The target was a putative HTH-type transcriptional regulator from the PVC group.

Target sequence: MPSVPGPVIAQNNRPVLSLKAWQHAAECLRVLAHPVRLQIVQLLLTERCTVGEIAERCGISPSQTSEHLKLLQRCGFLGCDKEARFAYYRVIEPELANIMCCIENKFQASAS

Starting minibinder sequence: QSPEEASNNLVNDLYFELLMYLAEPGKSPRDLIEFIKGLIRELEAAPYKSERHRRFIEWLKRSVRQLERELQ

All structures and binding effects described here were computed, and none was measured.

## Round 1

F16Y, L18D and R55P were introduced together. In binder helix 1, Phe16 lay against target Cys102, Ile103, Lys106 and Phe107, and Leu18 against target Trp22; Arg55 in helix 3 grazed target Ala10 and Gln11. The variant's predicted affinity decreased sharply, and no reliable complex emerged. Placing a charged aspartate beside the target's tryptophan was plausibly costly, although its effect was not isolated.

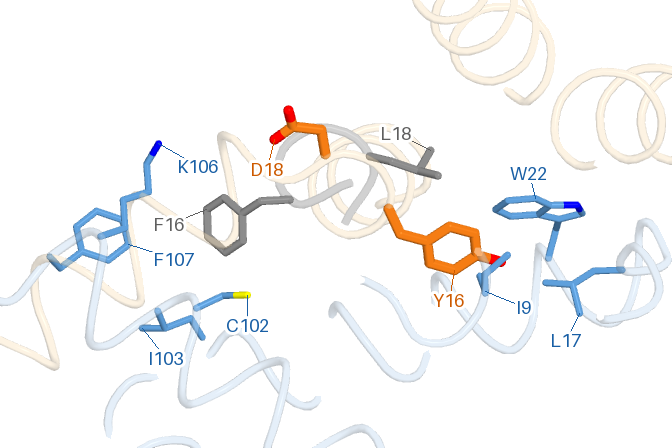
F16Y and L18D overlaid on the parent's pose near target Trp22, Ile103 and Phe107, with old side chains gray, new ones orange and target residues blue. Throughout, dashed lines are the polar contacts of just the one model drawn; the text follows the consensus of the predictions, so the two can differ.

## Round 2

E24K changed a binder loop residue that brushed target Arg30, while E70M replaced a helix 3 glutamate that touched target Ser18 and Leu19 and hydrogen-bonded to the latter's backbone. The variant was predicted to lose much of its affinity and could not be placed with confidence. Methionine's inability to reproduce that hydrogen bond may have contributed.

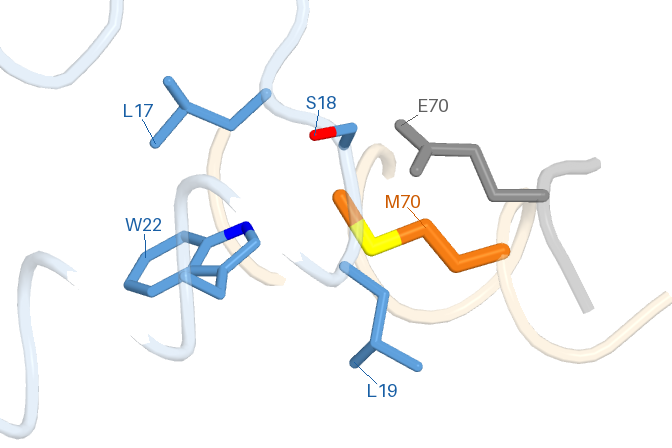
E70M beside target Leu17, Ser18, Leu19 and Trp22.

## Round 3

R55M replaced the arginine skirting target Ala10 and Gln11, and E70D shortened the acid contacting target Ser18 and Leu19. Predicted recognition of the target about equalled that of the parent, which was retained. Met55 met target Gln11 and Asn12, while Asp70 left Ser18 but kept the backbone bond, suggesting that either carboxylate could serve. Binder Asp13 also formed a salt bridge with target Lys106, without net benefit.

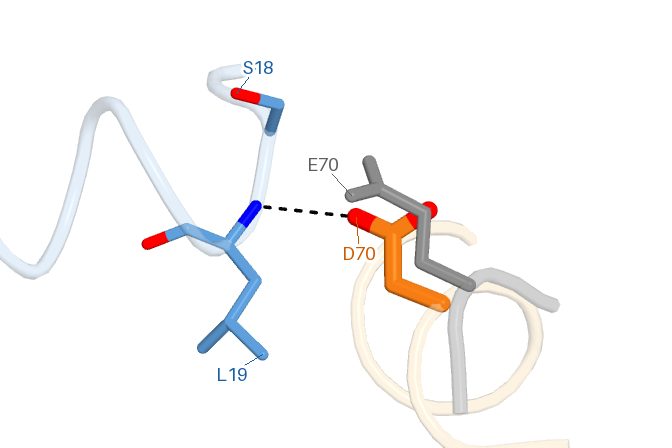
E70D beside target Ser18 and Leu19.

## Round 4

R55M was then made alone, again removing the arginine at the edge of target Ala10 and Gln11. It left the binder's modelled hold essentially as it was and was not kept. Met55 rested against both residues and target Asn12, and binder Trp59 gained a hydrogen bond to the backbone of target Pro15. These additional loop contacts apparently counted for little.

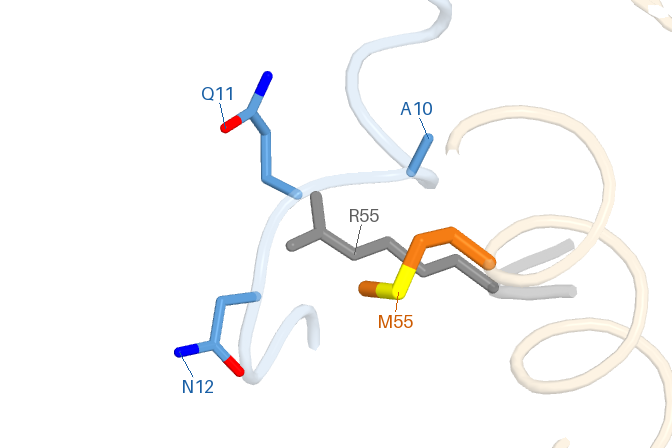
R55M with target Ala10, Gln11 and Asn12.

## Round 5

R52K altered a helix 3 arginine in faint contact with target Gly6, Pro7, Ala10 and Gln11. Computed affinity was roughly maintained, and the parent stayed unchanged. Lys52 settled against target Ala10, and binder Arg55 against target Asn12. The two flexible, positively charged side chains seemed interchangeable here.

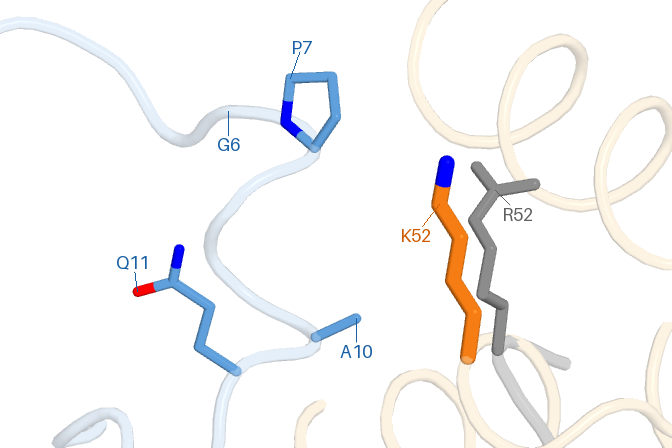
R52K with target Gly6, Pro7, Ala10 and Gln11.

## Round 6

F16L removed the aromatic ring facing Cys102, Ile103, Lys106 and Phe107 on a target helix. The variant was predicted to gain affinity and became the parent. Leu16 kept all these partners except Phe107; binder Asn12 reached target Cys102, while binder Pro25 left target Arg30. A smaller hydrophobic side chain may have seated helix 1 more comfortably.

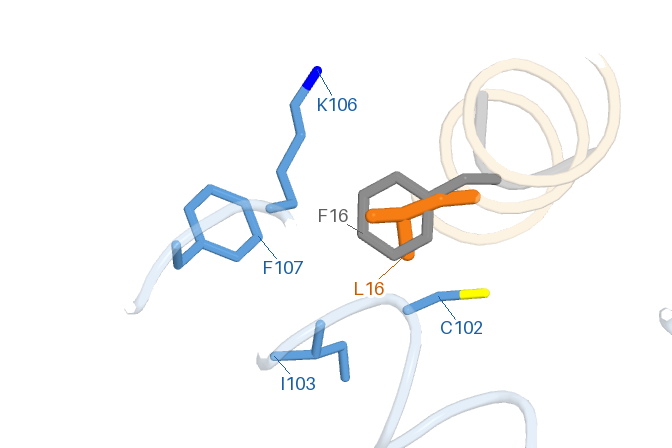
F16L facing target Cys102, Ile103, Lys106 and Phe107.

## Round 7

L16F, F56M and E70W were combined. Leu16 had touched target Cys102, Ile103 and Lys106, Phe56 in helix 3 had met target Ala10, and Glu70 had bonded to the backbone of target Leu19. Predicted recognition was far poorer than in the parent, with no dependable binding geometry. As in round 2, losing the carboxylate at position 70 was a plausible cause, confounded by the accompanying mutations.

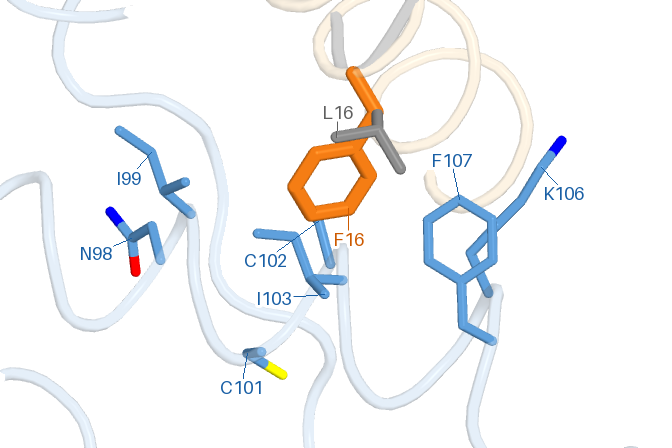
L16F overlaid on the parent's pose near target Cys102, Ile103, Lys106 and Phe107.

## Round 8

N9M and Y15F both fell in helix 1, where Asn9 grazed target Val4, and Tyr15 touched target Pro7 and Ile9 and hydrogen-bonded to target Glu95. The pair left the modelled hold looser than the parent's. Neither new residue engaged the target steadily, although binder Pro25 regained target Arg30. The tyrosine hydroxyl may have been needed to anchor its ring.

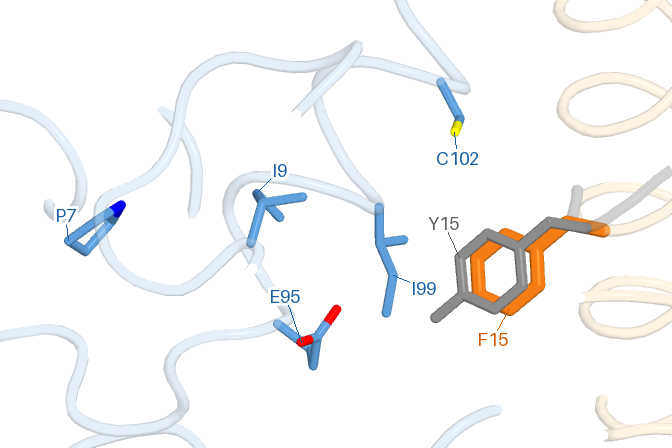
Y15F with target Pro7, Ile9 and Glu95.

## Round 9

R62W replaced a helix 3 arginine that lay against target Val16 and hydrogen-bonded to the backbone of target Arg14. Predicted affinity fell steeply, and no convincing complex was found. A rigid indole probably could not match arginine's reach toward the exposed backbone.

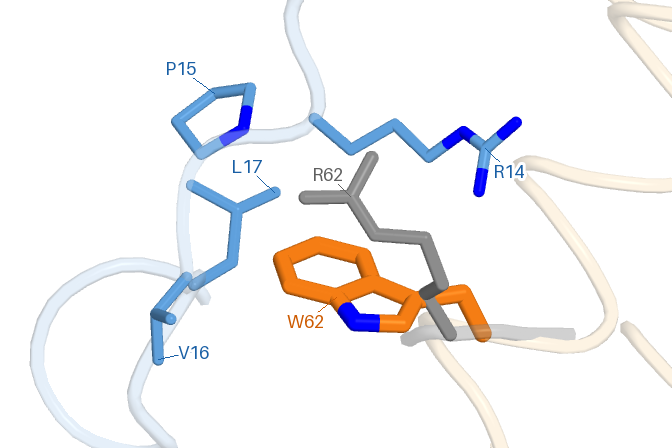
R62W beside target Arg14, Pro15, Val16 and Leu17.

## Round 10

N12T and L18I changed helix 1 at Asn12, which contacted target Val4 and Cys102, and Leu18, which contacted target Trp22. The variant was predicted to lose substantial affinity. Ile18 still met Trp22, but Thr12 only skimmed target Gly6 and Pro7. Binder Tyr15 lost its bond to target Glu95, and binder Leu16 left target Ile103. Both new residues were β-branched, which may have unsettled the helix.

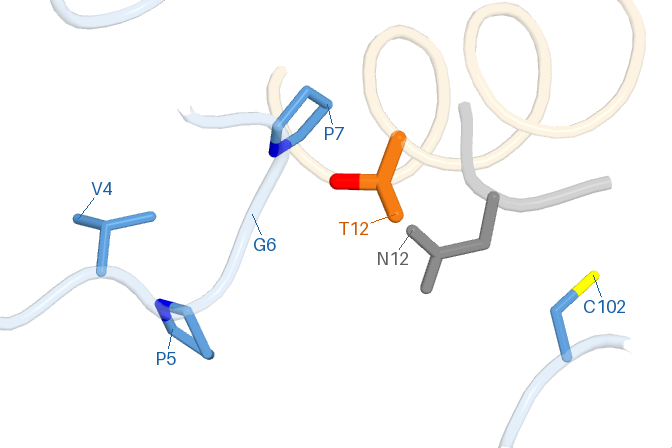
N12T with target Val4, Gly6, Pro7 and Cys102.

## Round 11

D13A, R52M and F56W came together. Asp13 in helix 1 had no stable partner, whereas Arg52 touched target Gly6 and Phe56 target Ala10. Predicted recognition improved over the parent, and all three were carried forward. Met52 covered target Gly6 and Pro7, and Trp56 target Pro7 and Ala10. Binder Trp59 gained contacts with target Val16 and Leu17 and a bond to the backbone of target Arg14. Added nonpolar surface around the proline may have helped, though no single mutation could be credited.

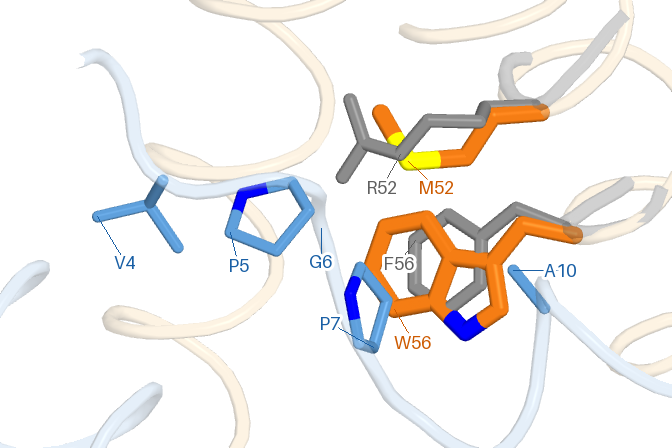
R52M and F56W around target Gly6, Pro7 and Ala10.

## Round 12

N12M and L19V were paired in helix 1. Binder Asn12 had touched target Val4 and Cys102, bonding to the valine's backbone, and binder Leu19 had met target Leu29 and Ile99. The mutations left the computed hold tighter, giving a new parent. Met12 lay against target Val8 and Cys102, and Val19 kept the leucine's partners. Binder Tyr15 lost its bond to target Glu95, so better hydrophobic fit may have outweighed the lost polar contacts.

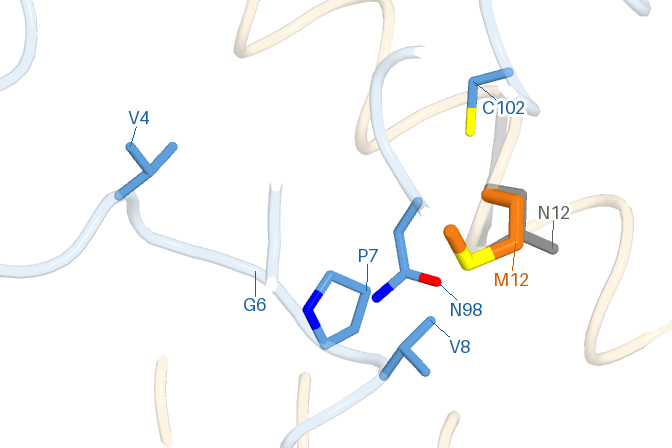
N12M with target Val4, Val8 and Cys102.

## Round 13

W59Y replaced the helix 3 tryptophan that spanned target Pro5, Arg14, Val16, Leu17 and Trp22 and bonded to the backbone of target Pro15. The variant's predicted affinity decreased. Tyr59 preserved that bond and reached target Ala10, but lost Arg14, Leu17 and Trp22. The broader indole probably filled this site better.

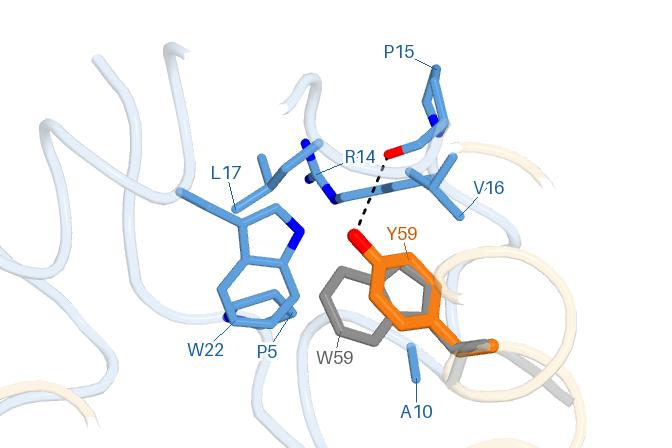
W59Y among target Pro5, Pro15, Val16, Leu17 and Trp22.

## Round 14

L16F alone restored the original phenylalanine where leucine contacted target Cys102, Ile103 and Lys106. The variant was predicted to lose affinity. Phe16 touched the same residues, and binder Met12 gained target Asn98. The contacts therefore did not explain the loss, although it agreed with round 6.

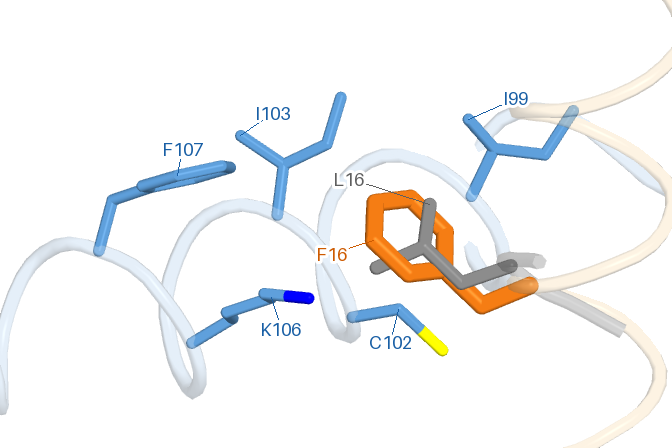
L16F facing target Cys102, Ile103 and Lys106.

## Round 15

Y15E replaced the tyrosine that now lay along target Pro5, Gly6, Pro7 and Ile99 and bonded to the Pro5 backbone. It left the predicted hold far looser than the parent's. Glu15 scarcely reached target Pro5 and Val8, and binder Val11, Met12 and Leu16 lost target Pro7, Val8 and Ile103, respectively. A charge probably suited this largely nonpolar surface poorly, and target Glu95 may have repelled it.

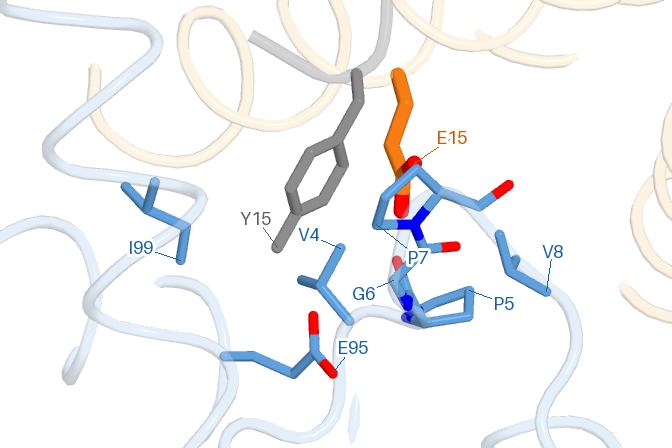
Y15E with target Pro5, Pro7, Glu95 and Ile99.

## Round 16

S63V enlarged a helix 3 serine that rested against target Val16. Predicted recognition was much poorer than in the parent, and the binder's placement became uncertain. The branched valine may have crowded the interface, but the contacts did not establish a cause.

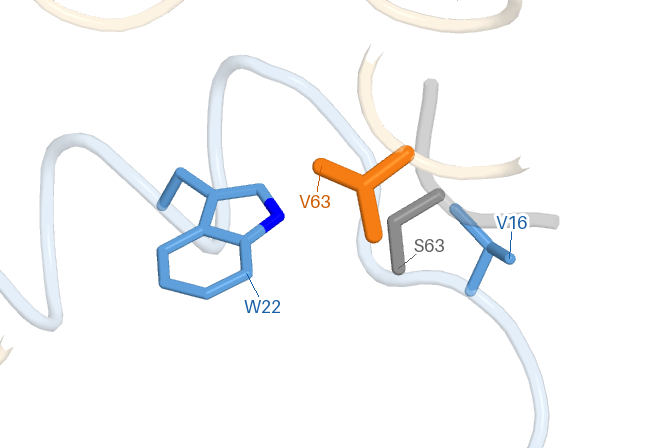
S63V beside target Val16 and Trp22.

## The resulting design

The best design arose in round 12 and carried N12M, D13A, F16L, L19V, R52M and F56W. It was predicted to bind far better than the starting design, with a confidently modelled interface.

Final sequence: QSPEEASNNLVMALYLELVMYLAEPGKSPRDLIEFIKGLIRELEAAPYKSEMHRRWIEWLKRSVRQLERELQ

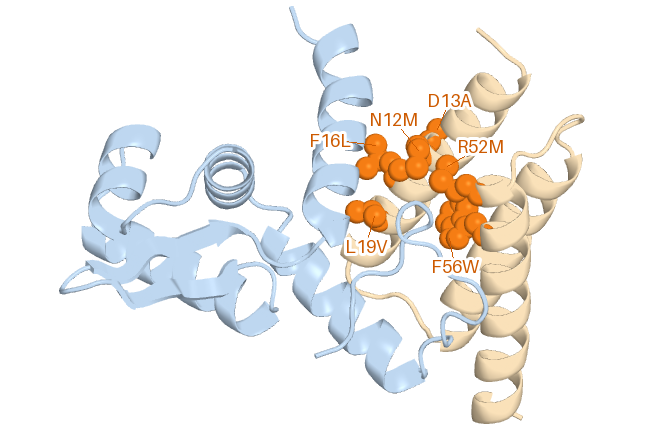
The final complex, with the target pale blue, the binder pale orange and side chains differing from the start shown as orange spheres.

On binder helix 1, the predictions favored tyrosine at position 15, between the target's N-terminal loop and Ile99, and leucine over phenylalanine at 16. Met12 and Val19 were favored as a pair. Binder Leu18, Leu22, Leu32, Ile36 and Leu67 surrounded target Trp22 with aliphatic side chains, although only position 18 was varied.

On helix 3, they favored side chains able to hydrogen-bond to the target's backbone: tryptophan at 59, arginine at 62 and a carboxylate at 70, with a small serine at 63. Nonpolar Met52 and Trp56 near target Pro7 were favored together with Ala13, while position 55 accepted arginine or methionine. The clearest mutations to avoid were Y15E, R62W and S63V, followed by W59Y and L16F. Phe15, Thr12, Asp or Ile at 18, and nonpolar residues at 70 also appeared in binders predicted to be weaker, but only alongside other mutations.